The target is chorismate mutase, an enzyme that converts chorismate to prephenate. The binder, a nanobody, meets a mostly helical site of mixed charged and nonpolar residues, chiefly through its CDR3 loop.

Target sequence: MQNKPLSFSKRNLFALLLTLICTSLPAYAADSSQPGELINQRLGWMKDVAGSKAANHQPVEDLAQEKKVMASTLQLAQSQGIAPDSIKPFIQAQMDVAKAIQYRYRADWLSTPEKGWHPRPLDEVRTKISQLSTQIVEKIAQDLKAGAGHFPPAEAAFTDSLQQKNLKPADKQLLYKTLIQTHLSQ

Starting nanobody: EVQLVESGGRLVRTGGSLRLSCAASGLTSSNYRISWFRQAPGKEREVVADINISTGSTWHADFVKGRFTISRDNAKNTVYLQMNSLKPEDTAVYYCARFFILDDTGPDHWGQGTQVTVSS

Predicted structure:
């Protein structure tokens, strides 16, 4: 009768290795979890929009287009379970802040041209703005559905994620104040 | 190269009907909308209706609801505006334009326009 038990240390080493591998993966999935990062990325494209409009002598503001985008964005929000009236102030704030950044760049360039800089291709710029606009609404809906602890984001975390040259503290406060009014449809 | 070509604009009596066409070519993505706009002399451009090319979802301005209908024929790459119960206030140059979904910074291409004139 030769029943020798297997080495205890070899089994423990296998269990520890598997445990360490399993515990390292979830940390990356939980990292980027509030709308401010997407909002900041969208605002980052406004320099290119301003540059394109300046080169073509076009106005920053287009109220007919803004009205259209408001209607389309509210339809997307409603399809995601957001009460349209609750998010409307935030959608307006996004448009207003986007215009403010564009006006500030165009004002800066009157006296301090950026020699050698040119906007990225307009098809790329508009594709990214459109994708980010969708992702922002979907992220807000996702966070609202996740409930307490996910929405609203902490104010400091939100405002710290907004880092664009011509973005002012008052703009960040307007975006936050209007964002947190957003709620799901009953 | 993207091209949008409007057609079908003409003189029509009050209460009449008209169908506008927007023929699109050179489009490489389906993640966009085609809008009809109009501009009367000395007035700002205003959006009339639009359609999402991929989903077929539509929107109409309140001042044309019940009178105008936007539609598409994806096989012909054409968007239509059916205009019924026309009024003198509908007199304008009608344009189609492409813009990406949810881009408030404006459309990327305009058609040349087609004149609609509604006589009393």
């Amino acid at each position: 009768m030769q029943n020798k038990p297997l080495s205890f240390s070899k089994r423990n080493l296998f269990a520890l290795l598997l445990t360490l591998i399993c515990t390292s993966l979830p940390a990356y999935a939980a990292d980027s979890s509030q709308p401010g990062e997407l909002i900041n990325q969208r605002l980052g494209w406004m320099k290119d929009v301003a540059g394109s409009k300046a080169a073509n002598h076009q106005p920053v503001e287009d109220l007919a287009q803004e009205k259209k985008v408001m209607a389309s964005t509210l339809q997307l929000a409603q399809s995601q379970g957001i009460a349209p009236d609750s998010i409307k102030p935030f959608i307006q704030a996004q448009m207003d802040v986007a215009k403010a950044i564009q006006y500030r760049y165009r004002a800066d360039w009157l006296s301090t041209p950026e020699k050698g800089w040119h906007p990225r291709p307009l098809d790329e710029v508009r594709t990214k703005i459109s994708q980010l606009s969708t992702q922002i609404v979907e992220k807000i809906a996702q966070d609202l559905k996740a409930g307490a602890g996910h929405f609203p984001p902490a104010e400091a975390a939100f405002t710290d994620s907004l880092q664009q040259k011509n973005l002012k503290p008052a703009d960040k406060q307007l975006l936050y104040k209007t964002l947190i009014q957003t709620h799901l449809s009953q | 190269e993207v091209q949008l070509v409007e057609s079908g604009g003409r003189l029509v009596r009050t209460g009449g009907s008209l169908r506008l066409s927007c023929a699109a070519s050179g489009l490489t993505s389906s993640n966009y909308r085609i809008s009809w706009f109009r501009q009367a002399p000395g007035k700002e451009r205003e959006v009339v209706a639009d359609i999402n090319i991929s989903t077929g979802s539509t929107w109409h301005a309140d001042f044309v609801k019940g009178r105008f209908t936007i539609s598409r024929d994806n096989a012909k790459n054409t968007v239509y505006l059916q205009m019924n119960s026309l009024k003198p206030e509908d007199t304008a140059v009608y344009y189609c334009a492409r813009f990406f979904i949810l881009d408030d910074t404006g459309p990327d291409h305009w058609g040349q326009g087609t004149q609609v004139t509604v006589s009393s």

All structures and binding outcomes here come from computation rather than measurement. Numbering runs sequentially along each chain, without an antibody scheme. Each variant edits the template, the best nanobody so far, and edited positions lie in CDR3 unless noted.

What follows from D to T at position 104, where the aspartate forms a salt bridge with target R42 and rests against V69 and M95?

Result: A large predicted loss, with no reliable pose. Threonine is uncharged, so losing the salt bridge is a likely cause.

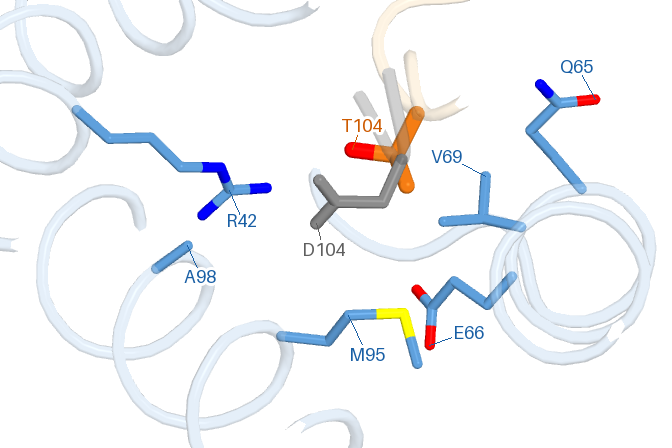
D to T at position 104, with the old side chain gray, the new one orange, and target residues including R42, V69 and M95 blue. The close-ups each come from a single predicted structure, whose polar contacts are dashed; a bond that most other predictions lack is treated as absent in the text.

Binder L102 touches target S72, T73, S133 and T134, with a backbone hydrogen bond to S133. How does L to T at position 102 fare?

Result: It ranks far worse and cannot be placed with confidence. Threonine may be too short and polar for this patch.

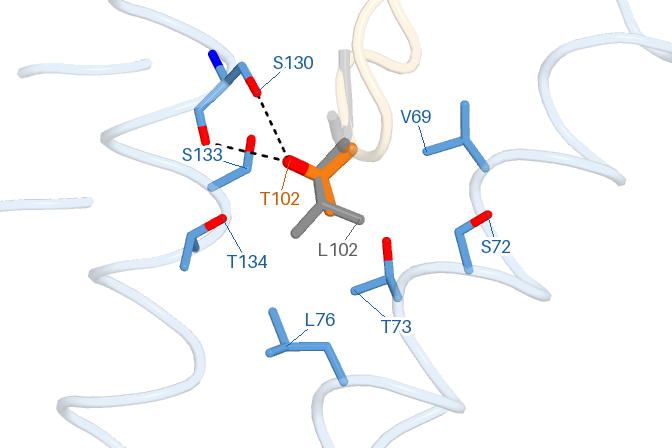
L to T at position 102, near target S72, T73, S133 and T134.

What about F to P at position 100, whose ring lies against target R126 and T127?

Result: The edit is predicted to be very damaging, and the pose is uncertain. Proline removes the aromatic surface and may distort the loop.

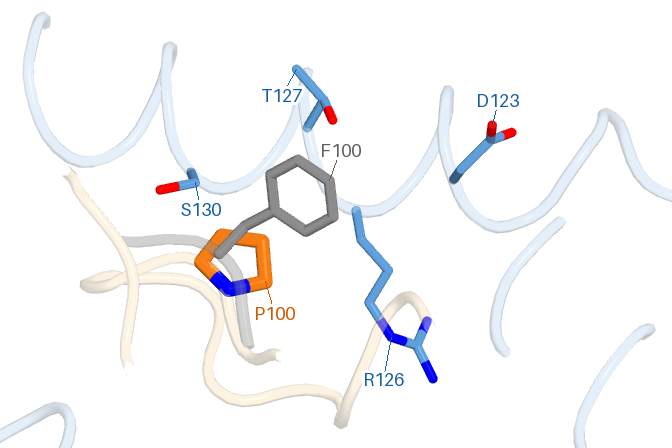
F to P at position 100, beside target R126 and T127.

How does L to N at position 102 rank, given the leucine's contacts with target S72, T73, S133 and T134?

Result: Worse, without a dependable pose. Although these neighbours are polar, leucine's nonpolar bulk seems to suit them better than an amide.

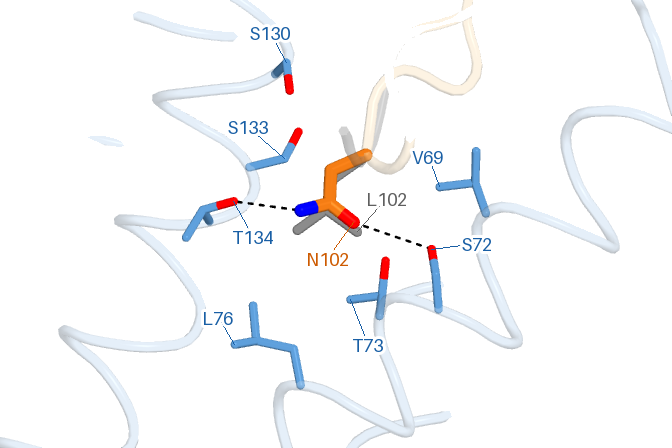
L to N at position 102, among target S72, T73, S133 and T134.

Next to binder L102 and its serine and threonine partners, D103 forms a salt bridge with target R126, touches I129 and has a backbone hydrogen bond to Q65. What if L to Y at position 102 accompanies D to F at position 103?

Result: This variant is expected to be a much weaker binder, and its placement is unresolved. Crowding or lost charge could be responsible, but the edits cannot be separated.

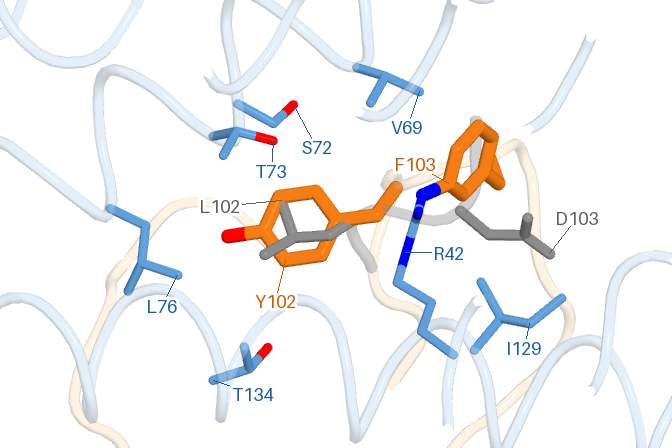
L to Y at position 102 and D to F at position 103, with target V69, S72 and I129.

Does L to K at position 102 suit the leucine's place against target S72, T73, S133 and T134?

Result: The predicted loss is large, and no trustworthy pose emerges. Burying a charge among neutral residues is probably costly.

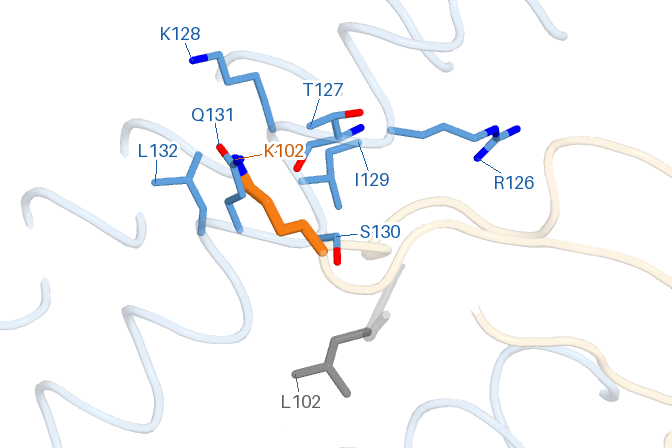
L to K at position 102, overlaid on the template's pose, with target I129, S130 and Q131.

Binder T105 touches target M46 and V49, with a hydrogen bond to R126 and a backbone one to K53. What comes of T to S at position 105 plus L to I at position 102, beside target S72 and S133?

Result: The pair ranks far worse, leaving the pose in doubt. Both edits are conservative, so exact shape may matter at one or both positions.

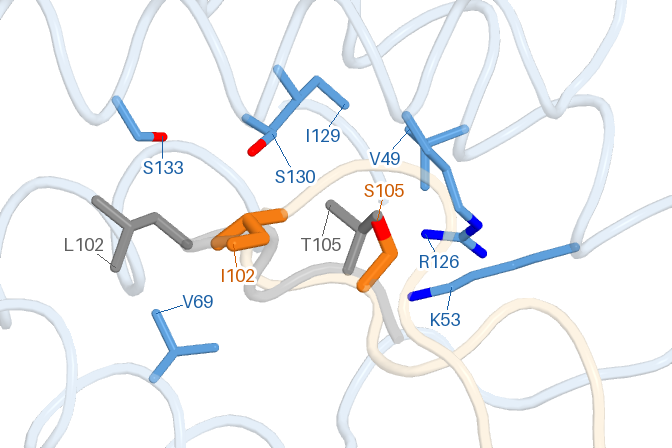
L to I at position 102 and T to S at position 105, overlaid on the template's pose, with target V49, K53 and S133.

What follows from D to E at position 104, where the aspartate pairs with target R42 and touches V69 and M95?

Result: A predicted gain, making this variant the template. Glutamate keeps those contacts and also lies against target E66, while binder framework residue V47 loses contact with target K68. The extra methylene probably fills the space better while preserving the charge.

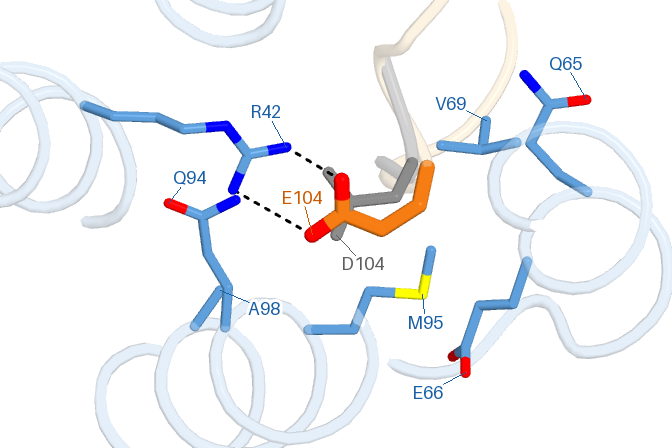
D to E at position 104, with target R42, E66, V69 and M95.

Binder F100 now touches target R126, T127 and S130, while G106 has a backbone hydrogen bond to R126. How do F to T at position 100 and G to W at position 106 fare together?

Result: They are predicted to be highly damaging, with no credible pose. Losing the ring, crowding the glycine's position, or both could explain it.

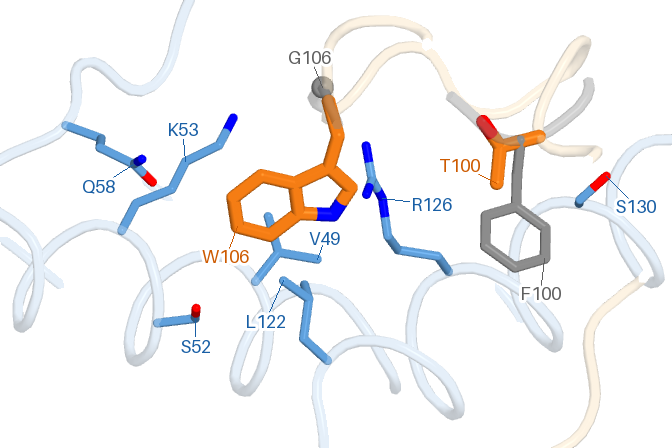
F to T at position 100 and G to W at position 106, near target K53, R126 and S130.

Binder F99 rests on target Q65, and I101 only grazes target S130. What happens with F to S at position 99 and I to V at position 101?

Result: The pair is predicted to be advantageous, and both edits enter the template. S99 hydrogen-bonds to target Q65 and K68, and V101 makes a backbone hydrogen bond to S130. Binder S35, V47 and D50 also gain contacts with K68. Smaller side chains may let the surfaces settle closer, though neither edit can be credited alone.

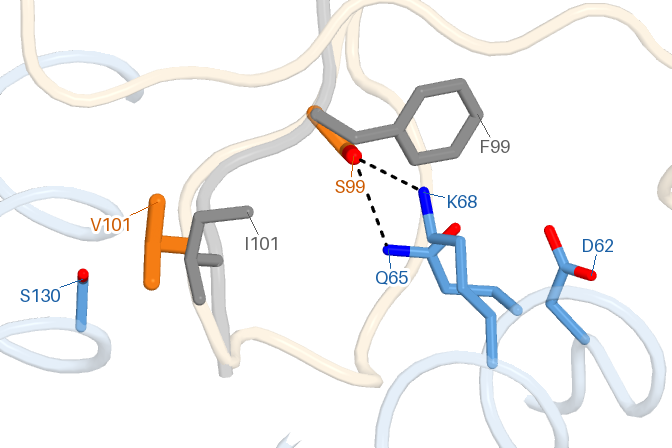
F to S at position 99 and I to V at position 101, with target Q65, K68 and S130.

How does E to M at position 104 compare, given the glutamate's salt bridge to target R42 and contacts with E66, V69 and M95?

Result: It ranks far worse. Methionine still touches E66 and M95 but loses R42 and V69, and neighbouring binder residues shed some contacts while gaining others. Length without negative charge appears insufficient.

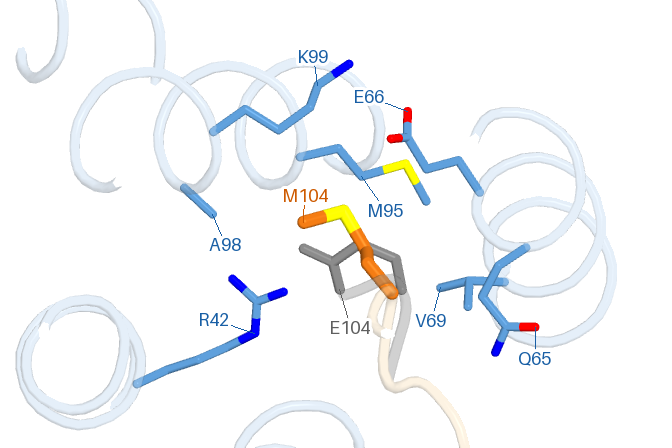
E to M at position 104, among target R42, E66, V69 and M95.

Binder S29, in CDR1, has no consistent target contact, whereas S99 hydrogen-bonds to target Q65 and K68. What do S to F at position 29 and S to H at position 99 bring?

Result: A large predicted loss. F29 finds no steady partner either, and H99 merely brushes Q65, losing both hydrogen bonds. A poorly fitting histidine is the likelier cause, although it is not tested alone.

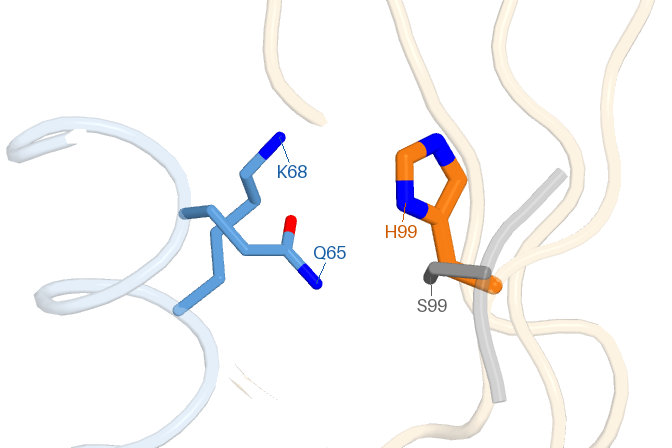
S to H at position 99, beside target Q65 and K68.

What about T to H at position 105, where threonine sits against target M46 and V49 and hydrogen-bonds to K53 and R126?

Result: A much weaker binder is expected. Histidine leans on K53 and R126, with backbone hydrogen bonds to target Q65 and R126, but leaves M46 and V49. Binder S99 and P107 lose contacts with Q65. The ring is probably too large for the threonine's niche.

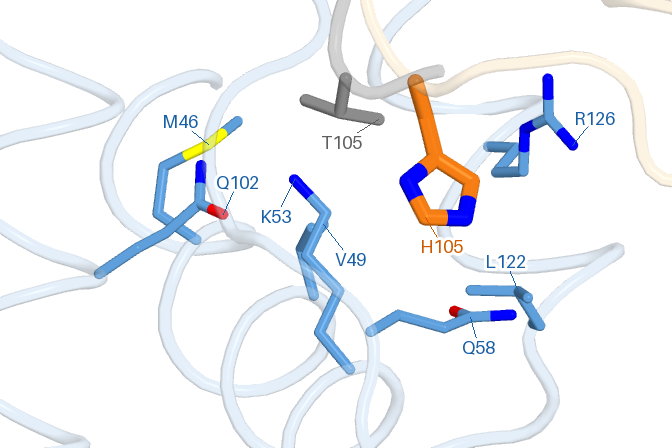
T to H at position 105, with target M46, V49, K53 and R126.

How does S to T at position 99 rank, given the serine's hydrogen bonds to target Q65 and K68?

Result: Far better, and it becomes the template. Threonine nestles against Q65 without either hydrogen bond. Binder D108 gains contact with target L122, but several other contacts disappear and binder R33 approaches the like-charged K68. The added methyl may improve the fit, though the contacts do not explain so large a gain.

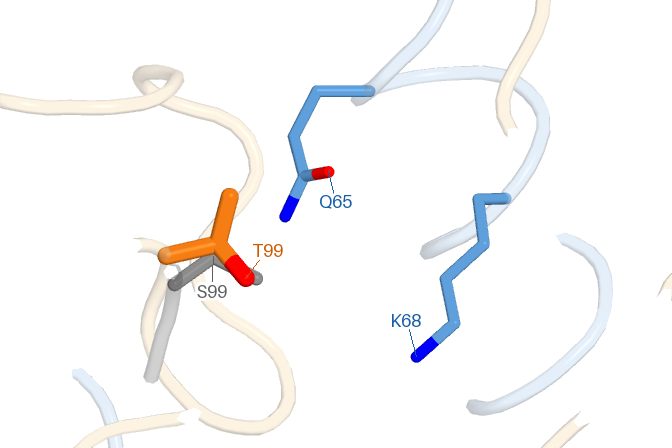
S to T at position 99, beside target Q65 and K68.

Binder D50, in CDR2, forms a salt bridge with target K68, while D108 touches target L122 near the like-charged D123. What comes of D to E at both positions 50 and 108?

Result: A predicted loss, so the template stays. E50 keeps its salt bridge and adds packing against K68, while E108 keeps its neighbours and adds a salt bridge to target R126. These contacts do not account for the outcome.

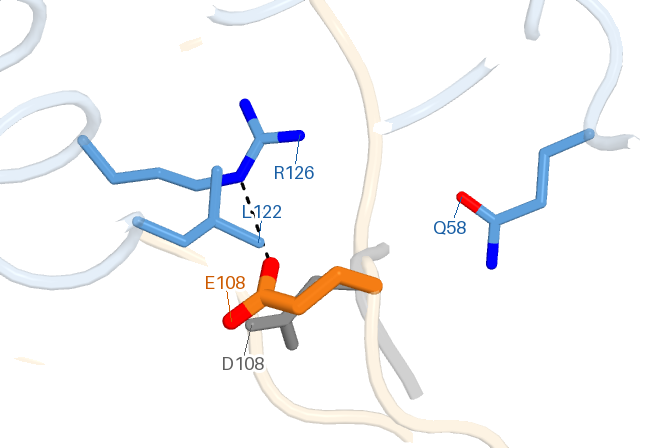
D to E at position 108, with target Q58, L122 and R126.

The best design overall carries F to T at position 99, I to V at position 101 and D to E at position 104. It is expected to be a much stronger binder than the start, and its modelled interface is confident.

Final nanobody: EVQLVESGGRLVRTGGSLRLSCAASGLTSSNYRISWFRQAPGKEREVVADINISTGSTWHADFVKGRFTISRDNAKNTVYLQMNSLKPEDTAVYYCARTFVLDETGPDHWGQGTQVTVSS

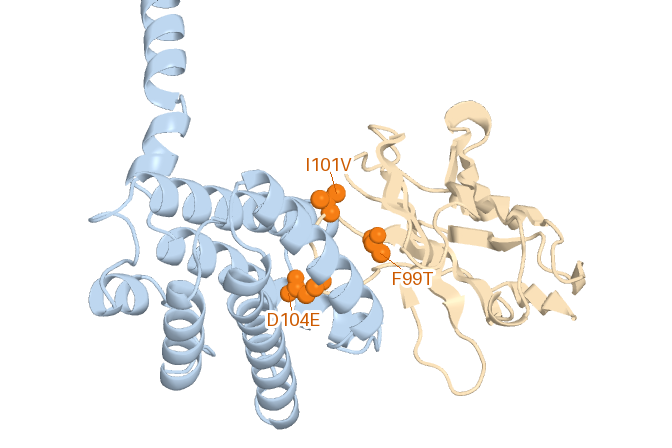
The final complex, with the target pale blue, the binder pale orange and side chains that differ from the start as orange spheres.

The predictions favor a closely fitted CDR3, supported by binder R45 and D50 pairing with target D62 and K68. Position 104 prefers an acid facing target R42, glutamate over aspartate. Position 102 prefers leucine against target S72, S133 and T134. Compact threonine suits both position 99, against target Q65, and position 105, against target M46 and V49. Binder F100, V101, D103 and G106 are reasonable to keep, though the evidence comes only from paired edits or a proline replacement.

The predictions disfavor neutral residues at 104, polar or charged ones at 102, proline at 100, and histidine at 105 and probably 99. Extra hydrogen bonds or salt bridges do not by themselves make a design rank better against this target.